Substitutions in a nanobody modelled against a Rhodopseudomonas DNA polymerase

The target was a DNA polymerase from Rhodopseudomonas, or possibly one domain of it: MTTVADMPLDTILARLRAQTDALRAAGVAKLFVFGSRARGDARPDSDLDVLVKMQPDYKLTWKTPLEIGSICEEATGISTQVTLHGDHLKPRFVERIADDLVEAI

The starting binder was a nanobody of 118 residues: ELQLVESGGGLVQAGGSLTVSCAASGFTKDDVTDHWSRQAPGKERELVATIDSAGSAKYADTVKGRFTISRDNAKNTLYLQMNSLKPEDTAMYYCARELHLEAIRFFWGQGTQVTVSG

Predicted starting complex, target first:
Amino acid sequence: MTTVADMPLDTILARLRAQTDALRAAGVAKLFVFGSRARGDARPDSDLDVLVKMQPDYKLTWKTPLEIGSICEEATGISTQVTLHGDHLKPRFVERIADDLVEAI
Amino acid sequence: ELQLVESGGGLVQAGGSLTVSCAASGFTKDDVTDHWSRQAPGKERELVATIDSAGSAKYADTVKGRFTISRDNAKNTLYLQMNSLKPEDTAMYYCARELHLEAIRFFWGQGTQVTVSG
């Protein structure tokens, strides 16, 4: 049994915050939870959606999103999808998630 | 839910061939960049091959000429054909997808083990 369907948002946030130093070292400036885990309508197999704002001038590598996601997965036990904040975000996407966003870091 | 699942790993003799697969479920768009990476025990993960949305592939020098990345968009499956395998190709092989829609989103699988003996 690997489901985390009953993990409340406050517990998710606490576990992510416990990893603040590791996330900062991986280049994270801010990290938000959004989607079903933030709204409280997650299914047992729902992923953890995180929006990440990188530190200014941090040099991204192909591994950076994997590293951030792995830290989150290890902390929460929930498979994590990483979205990077940046100029590529379309306004409609930003609007759709705006009411969901919950700052973890 | 969007999910990547690798399969097809196993034990193979040096000089042999093996194809590993990555099933991408829940995806509905073709605007993706996919890659394979690998990690051997005690080593850092290294990029093996990429394939962009237009189907253009790039390879690490260590596998160029021996490995081929491909994607079947109808089956939503990514492949890595590995020929002329060497013991140093032994590693856990991971697929990953960058989905480029209204945001850039990153997905990865849990890996499939490839072991090359001899």

Residues are numbered sequentially along each chain, not by an antibody scheme. All structures and binding effects described here were computed, and none was measured.

In the starting model, the binder's third complementarity-determining region (CDR3) lay along a target strand, with the backbone of binder Phe106 hydrogen-bonded to that of target Val82. Binder residues 102 to 107 covered a surface running from target Gln81 and Leu84 to His88, Lys90, Phe93 and Arg96. Beside this, binder His35, Ser37, Arg45 and Leu47 surrounded target Trp62, binder Glu44 formed a salt bridge with target Lys63, and binder Trp108 rested on target Pro65, Leu66 and Val82. Each variant was made from, and compared with, the best design so far, called the incumbent.

Arg105His, in CDR3, was predicted to destabilize the complex. The arginine had formed a salt bridge with target Asp49, hydrogen-bonded to target Gln81 and lain against target Thr83. The histidine variant could not be placed reliably, so its contacts were unknown. A shorter, mostly uncharged ring probably could not match arginine's reach across these strands.

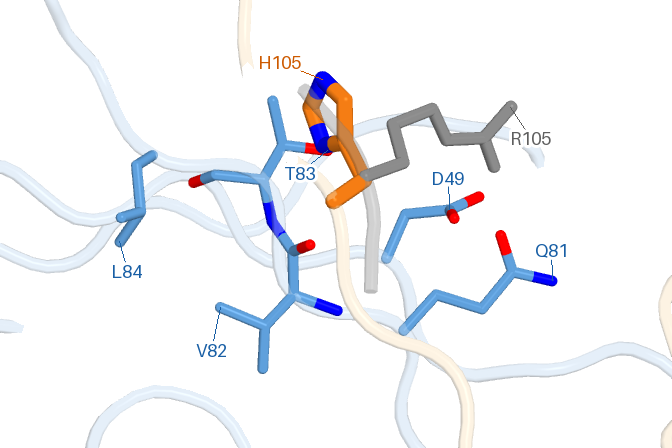
Arg105His is laid onto the earlier design's pose, with the old side chain in gray, the new one in orange and target residues, including Asp49, Gln81 and Thr83, in blue. Here and below, any dashes link polar atoms that lie close in one sampled model; the description keeps to bonds found in a majority of the models.

Ile104Thr, one position earlier in the loop, was expected to hurt. Isoleucine had packed against target His88 and hydrogen-bonded to it through the binder's backbone, whereas threonine only grazed target Val82, Thr83 and Leu84. Threonine keeps a branch at the beta carbon but is smaller and more polar, which suggests that nonpolar bulk helped seat this part of the loop.

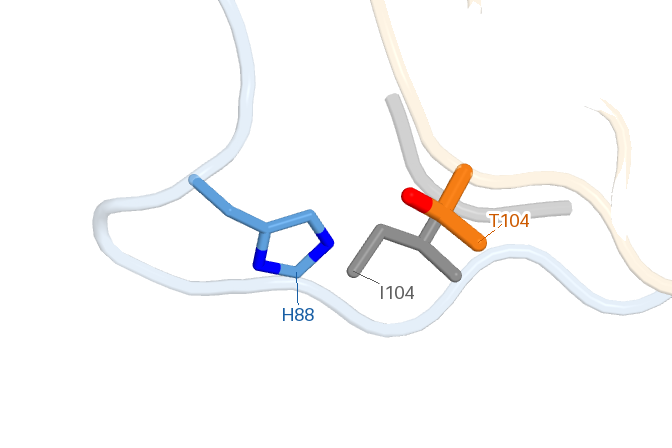
Ile104Thr is shown beside target His88.

Ala103Tyr, also in CDR3, was computed to be strongly unfavorable. Alanine's methyl group had sat against Phe93 on a target helix, and with tyrosine no dependable binding arrangement emerged. The likely explanation is that a large ring did not fit where the loop approached the target so closely.

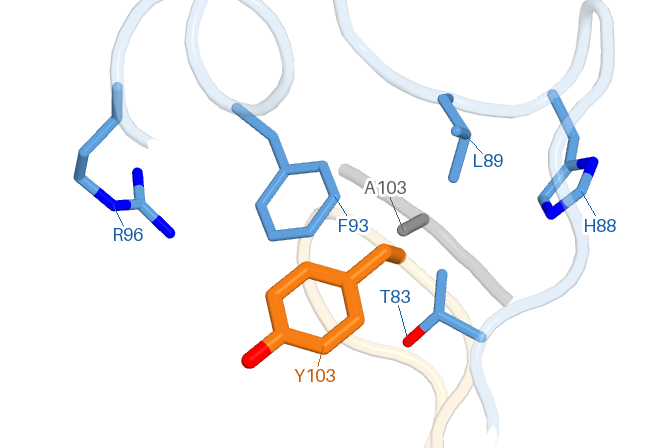
Ala103Tyr is shown with target Thr83, His88, Leu89, Phe93 and Arg96.

With Arg105Pro, predicted affinity was far lower. The side chain that had reached target Asp49, Gln81 and Thr83 was gone, and the binder's placement became uncertain. Proline also restricts the backbone and lacks an amide hydrogen, so it may have distorted the adjacent pairing of binder Phe106 with target Val82. That could explain why it cost more than histidine.

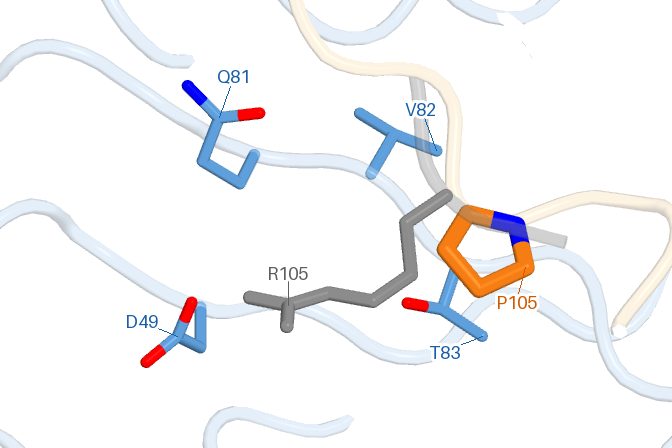
Arg105Pro is shown with target Asp49, Gln81, Val82 and Thr83.

Leu101Gly, in CDR3, was predicted to stabilize the complex. Leucine and glycine alike only brushed target Lys90, and elsewhere binder Trp108 lost its packing against target Pro65, so the contacts did not explain the gain. Glycine can adopt backbone angles that other residues disfavor and perhaps eased strain in the loop. This variant became the incumbent.

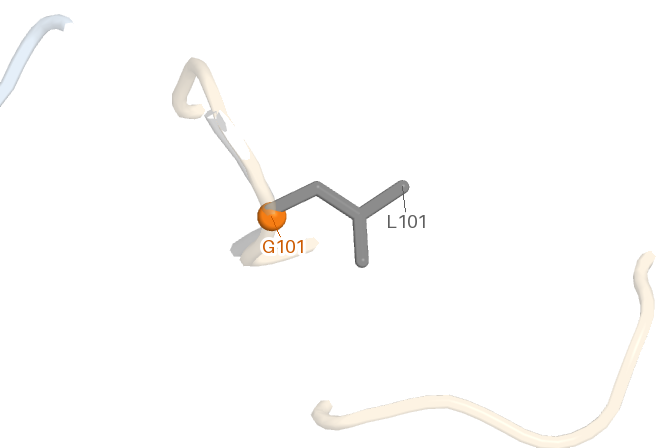
Leu101Gly is shown with no target residue close enough to draw.

Ala57Thr, in CDR2, left predicted affinity essentially unchanged. Neither residue made lasting contact with the target, so the added bulk and hydroxyl group presumably had nothing to engage or obstruct. The substitution was not carried forward.

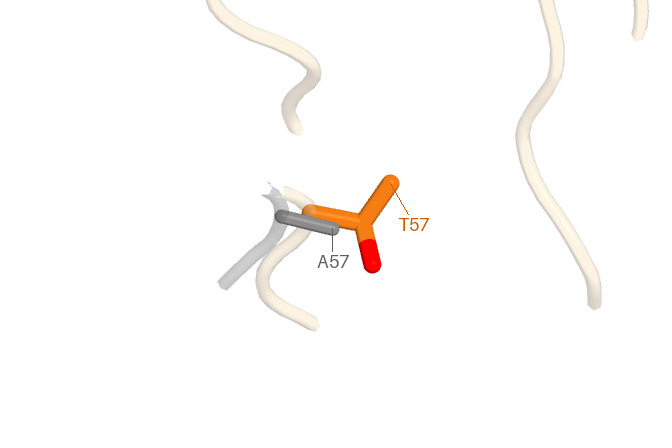
Ala57Thr is shown without target residues, as none lies nearby.

With Ala103Gly, the modelled interface deteriorated sharply. The substitution removed the methyl group that had touched target Phe93, and the variant had no trustworthy placement. Lost packing and a looser backbone may both have contributed. Together with the tyrosine result, this suggested a narrow size preference at position 103.

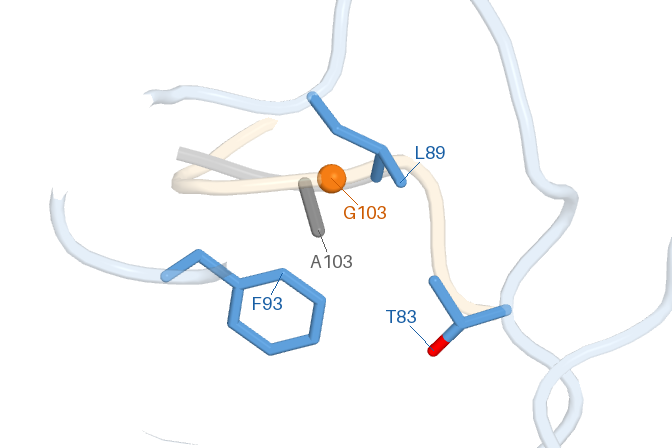
Ala103Gly is shown with target Thr83, Leu89 and Phe93.

Arg105Thr was computed to be unfavorable. In this incumbent, the arginine's steady contact was a hydrogen bond to target Gln81, and threonine bonded to target Thr83 instead. Elsewhere, binder Glu102 gained a salt bridge with target Arg92, while binder Arg45 lost its packing against target Leu66. The new polar contacts apparently did not make up for the losses, consistent with a preference for a long side chain at 105.

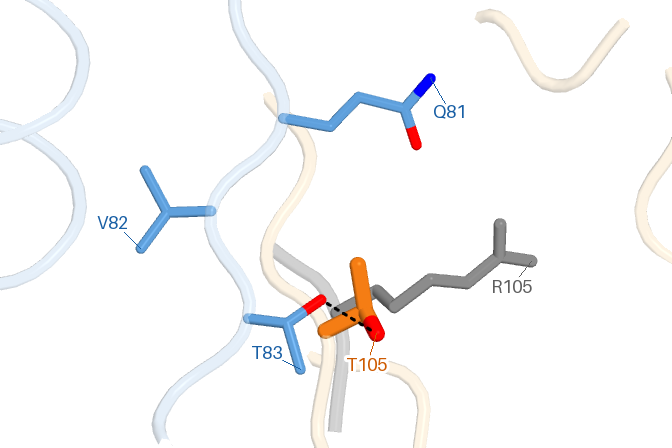
Arg105Thr is shown with target Gln81, Val82 and Thr83.

Leu99Asp, near the start of CDR3, was expected to help. Neither leucine nor aspartate engaged the target steadily, but contacts seen in the starting model returned: the backbone of binder Ile104 bonded to target His88, and binder Trp108 again met target Pro65. Exchanging a hydrophobic side chain for a small charged one may have acted indirectly, through the loop's shape. The incumbent now carried Leu99Asp/Leu101Gly.

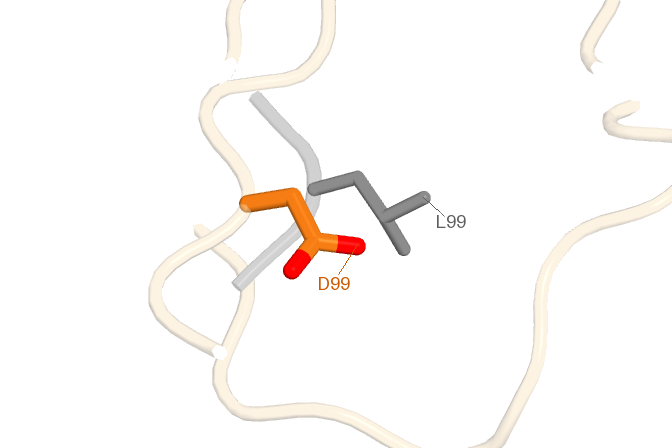
Leu99Asp is shown with no target residue within drawing range.

Phe107His, at the end of CDR3, lowered predicted affinity. Phenylalanine had lain against target Gln81, and histidine kept that packing while adding a hydrogen bond to the same residue. The contacts alone therefore did not account for the loss. A polar group must shed water to form such a bond, and the larger, nonpolar ring may have been the better cover for this surface.

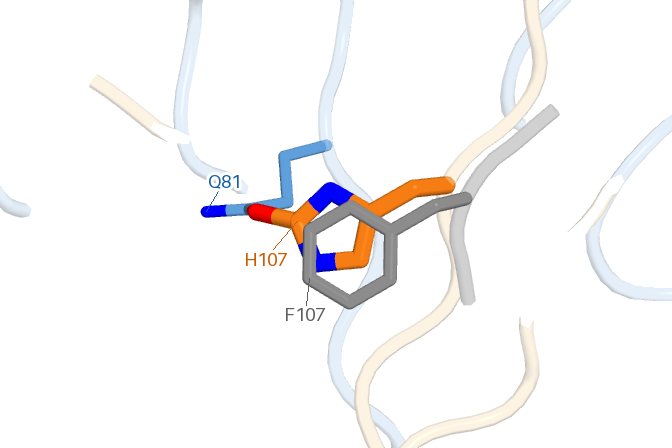
Phe107His is shown beside target Gln81.

Ile104His was predicted to destabilize the complex severely. In the incumbent, isoleucine packed against target Leu84 and His88, while its backbone hydrogen-bonded to His88 and to the backbone of Leu84. No reliable model of the bound histidine variant emerged. A flat, polar ring probably suited this spot poorly and may have disturbed the backbone bonds too.

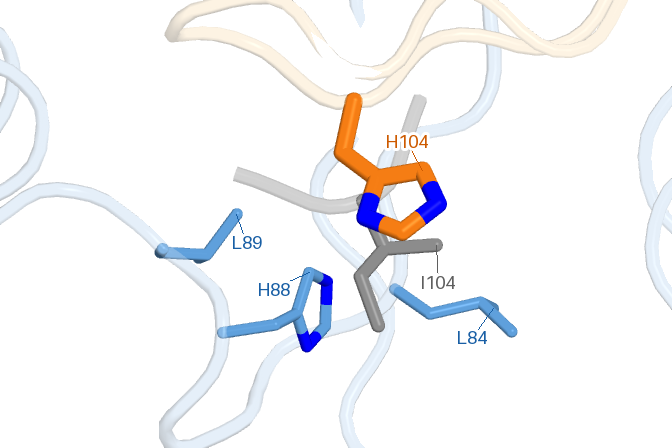
Ile104His is shown with target Leu84, His88 and Leu89.

Ile104Ala was expected to hurt greatly. It removed most of the side chain that had rested on target Leu84 and His88, and the binder's position was left unresolved. Alanine can in principle form the same backbone bonds, so side-chain packing appeared to matter. Threonine's milder loss, though against an earlier incumbent, suggested that beta branching, which favors an extended backbone, also counted.

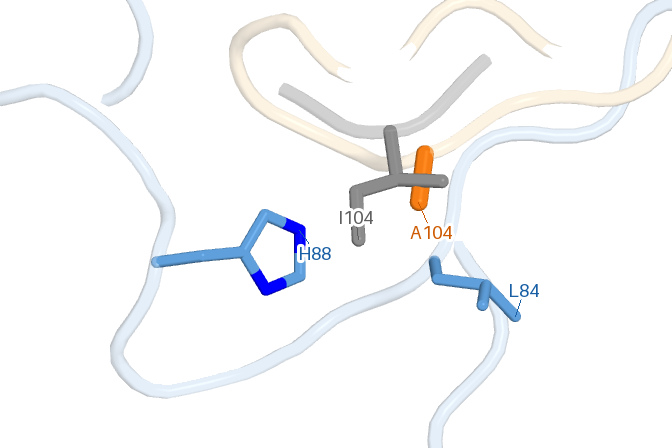
Ile104Ala is laid onto the earlier design's pose, beside target Leu84 and His88.

Glu102Tyr, in CDR3, made the modelled interface deteriorate. Tyrosine preserved the backbone pairing with target Lys90 and the packing against target Lys90 and Phe93. It lost glutamate's salt bridge with target Arg96 and its hydrogen bond to the backbone of target Phe93. Because the packing survived, the carboxylate was probably what suited this positively charged patch.

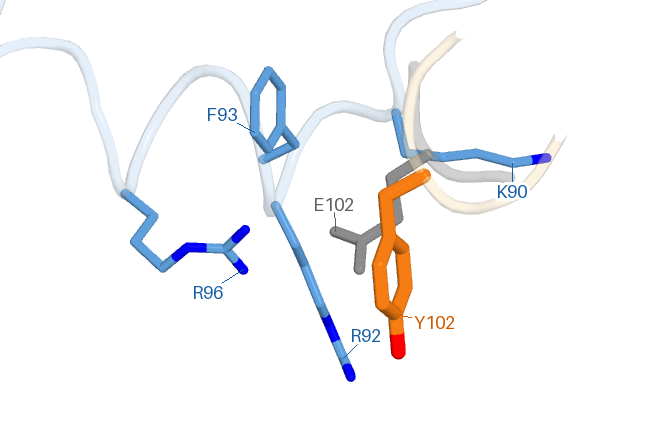
Glu102Tyr is shown with target Lys90, Arg92, Phe93 and Arg96.

With Lys29Ser, in CDR1, predicted affinity was higher. Neither residue held a persistent contact with the target. Elsewhere, the backbone of binder Gly101 gained a hydrogen bond to target Lys90, and binder Arg105 gained packing against target Gln81, although binder Glu1 also came near the like-charged target Asp45. The benefit seemed indirect, and the contacts did not reveal how position 29 produced it. The substitution joined the incumbent.

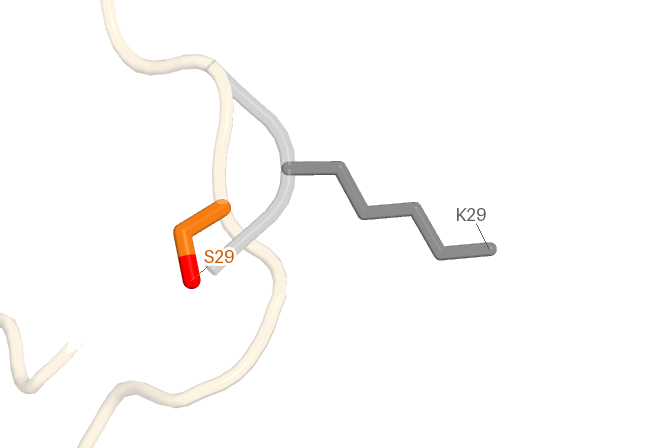
Lys29Ser is shown with no target residue near enough to include.

Phe107Ser was computed to be unfavorable. Serine exchanged the ring's packing against target Gln81 for a hydrogen bond. Packing was also lost between binder Ile104 and target Leu84, and between binder Arg105 and target Thr83. The backbone of binder Leu2 gained a bond to target Gln81, while binder Glu1 left target Asp45, bonded to the backbone of target Asp47 and approached the like-charged target Asp49. As with histidine, a hydrogen bond seemed a poor replacement for the phenyl ring.

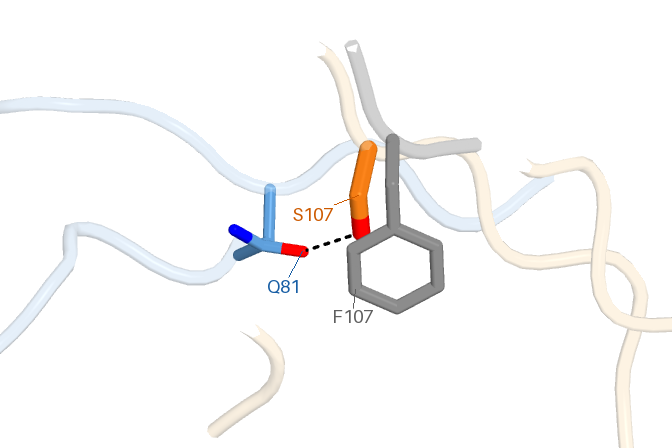
Phe107Ser is shown beside target Gln81.

Ala103Leu gave a much lower predicted affinity. Alanine had fitted against target Phe93, whereas the leucine variant could not be positioned with any certainty. Leucine is nonpolar like alanine, so size was the probable obstacle, in keeping with the narrow preference suggested by tyrosine and glycine.

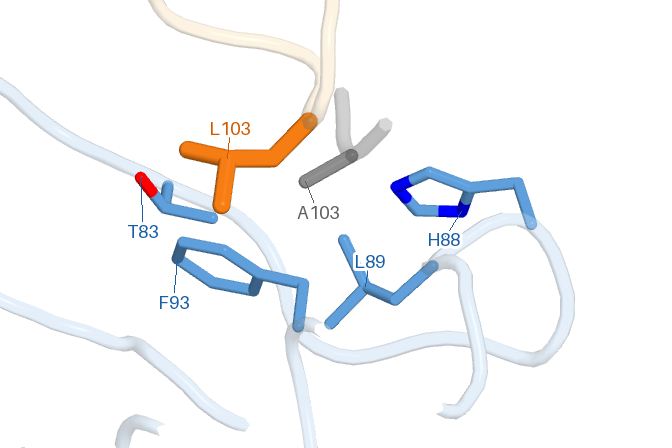
Ala103Leu is shown with target Thr83, His88, Leu89 and Phe93.

The best design overall carried Lys29Ser/Leu99Asp/Leu101Gly, with a confidently modelled interface and a predicted affinity far higher than that of the start.

Its sequence was: ELQLVESGGGLVQAGGSLTVSCAASGFTSDDVTDHWSRQAPGKERELVATIDSAGSAKYADTVKGRFTISRDNAKNTLYLQMNSLKPEDTAMYYCAREDHGEAIRFFWGQGTQVTVSG

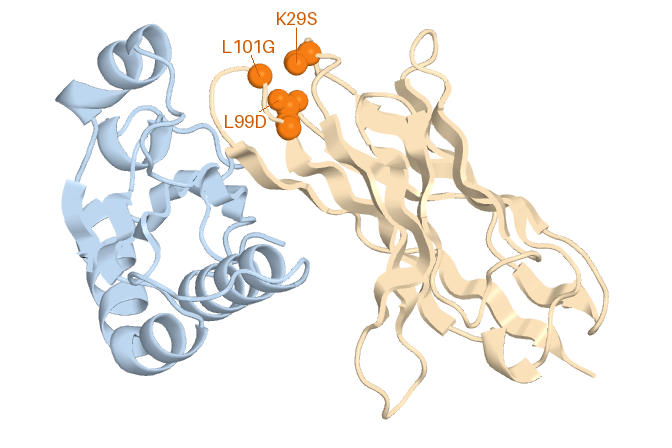
The whole final complex is shown with the target in pale blue, the binder in pale orange and the side chains that differ from the start as orange spheres.

Against this target, the predictions favored a CDR3 whose backbone paired with target Val82, Leu84 and Lys90, supported by closely matched side chains. At binder position 102 they favored a carboxylate able to reach target Arg96, at 103 an alanine against target Phe93, and at 104 a branched, nonpolar isoleucine against target Leu84 and His88. Arginine was preferred at 105, lying along target Gln81 and Thr83, although its initial salt bridge with target Asp49 was absent from the final model. At 107, phenylalanine against target Gln81 was preferred to the polar alternatives tried.

Binder Phe106 and Trp108 provided aromatic packing around target Pro65 and Val82, binder His35, Ser37, Arg45 and Leu47 enclosed target Trp62, and binder Glu44 paired with target Lys63. These positions were never varied, so the case for keeping them rested on modelled contacts alone.

The predicted gains came from binder positions with little or no direct contact: serine at 29, aspartate at 99 and glycine at 101. The computed results argued most strongly against enlarging or shrinking Ala103, putting histidine or alanine at 104, or introducing proline at 105. They also disfavored replacing the charge at 102 with an aromatic ring, shortening Arg105, and trading the nonpolar ring at 107 for a hydrogen bond.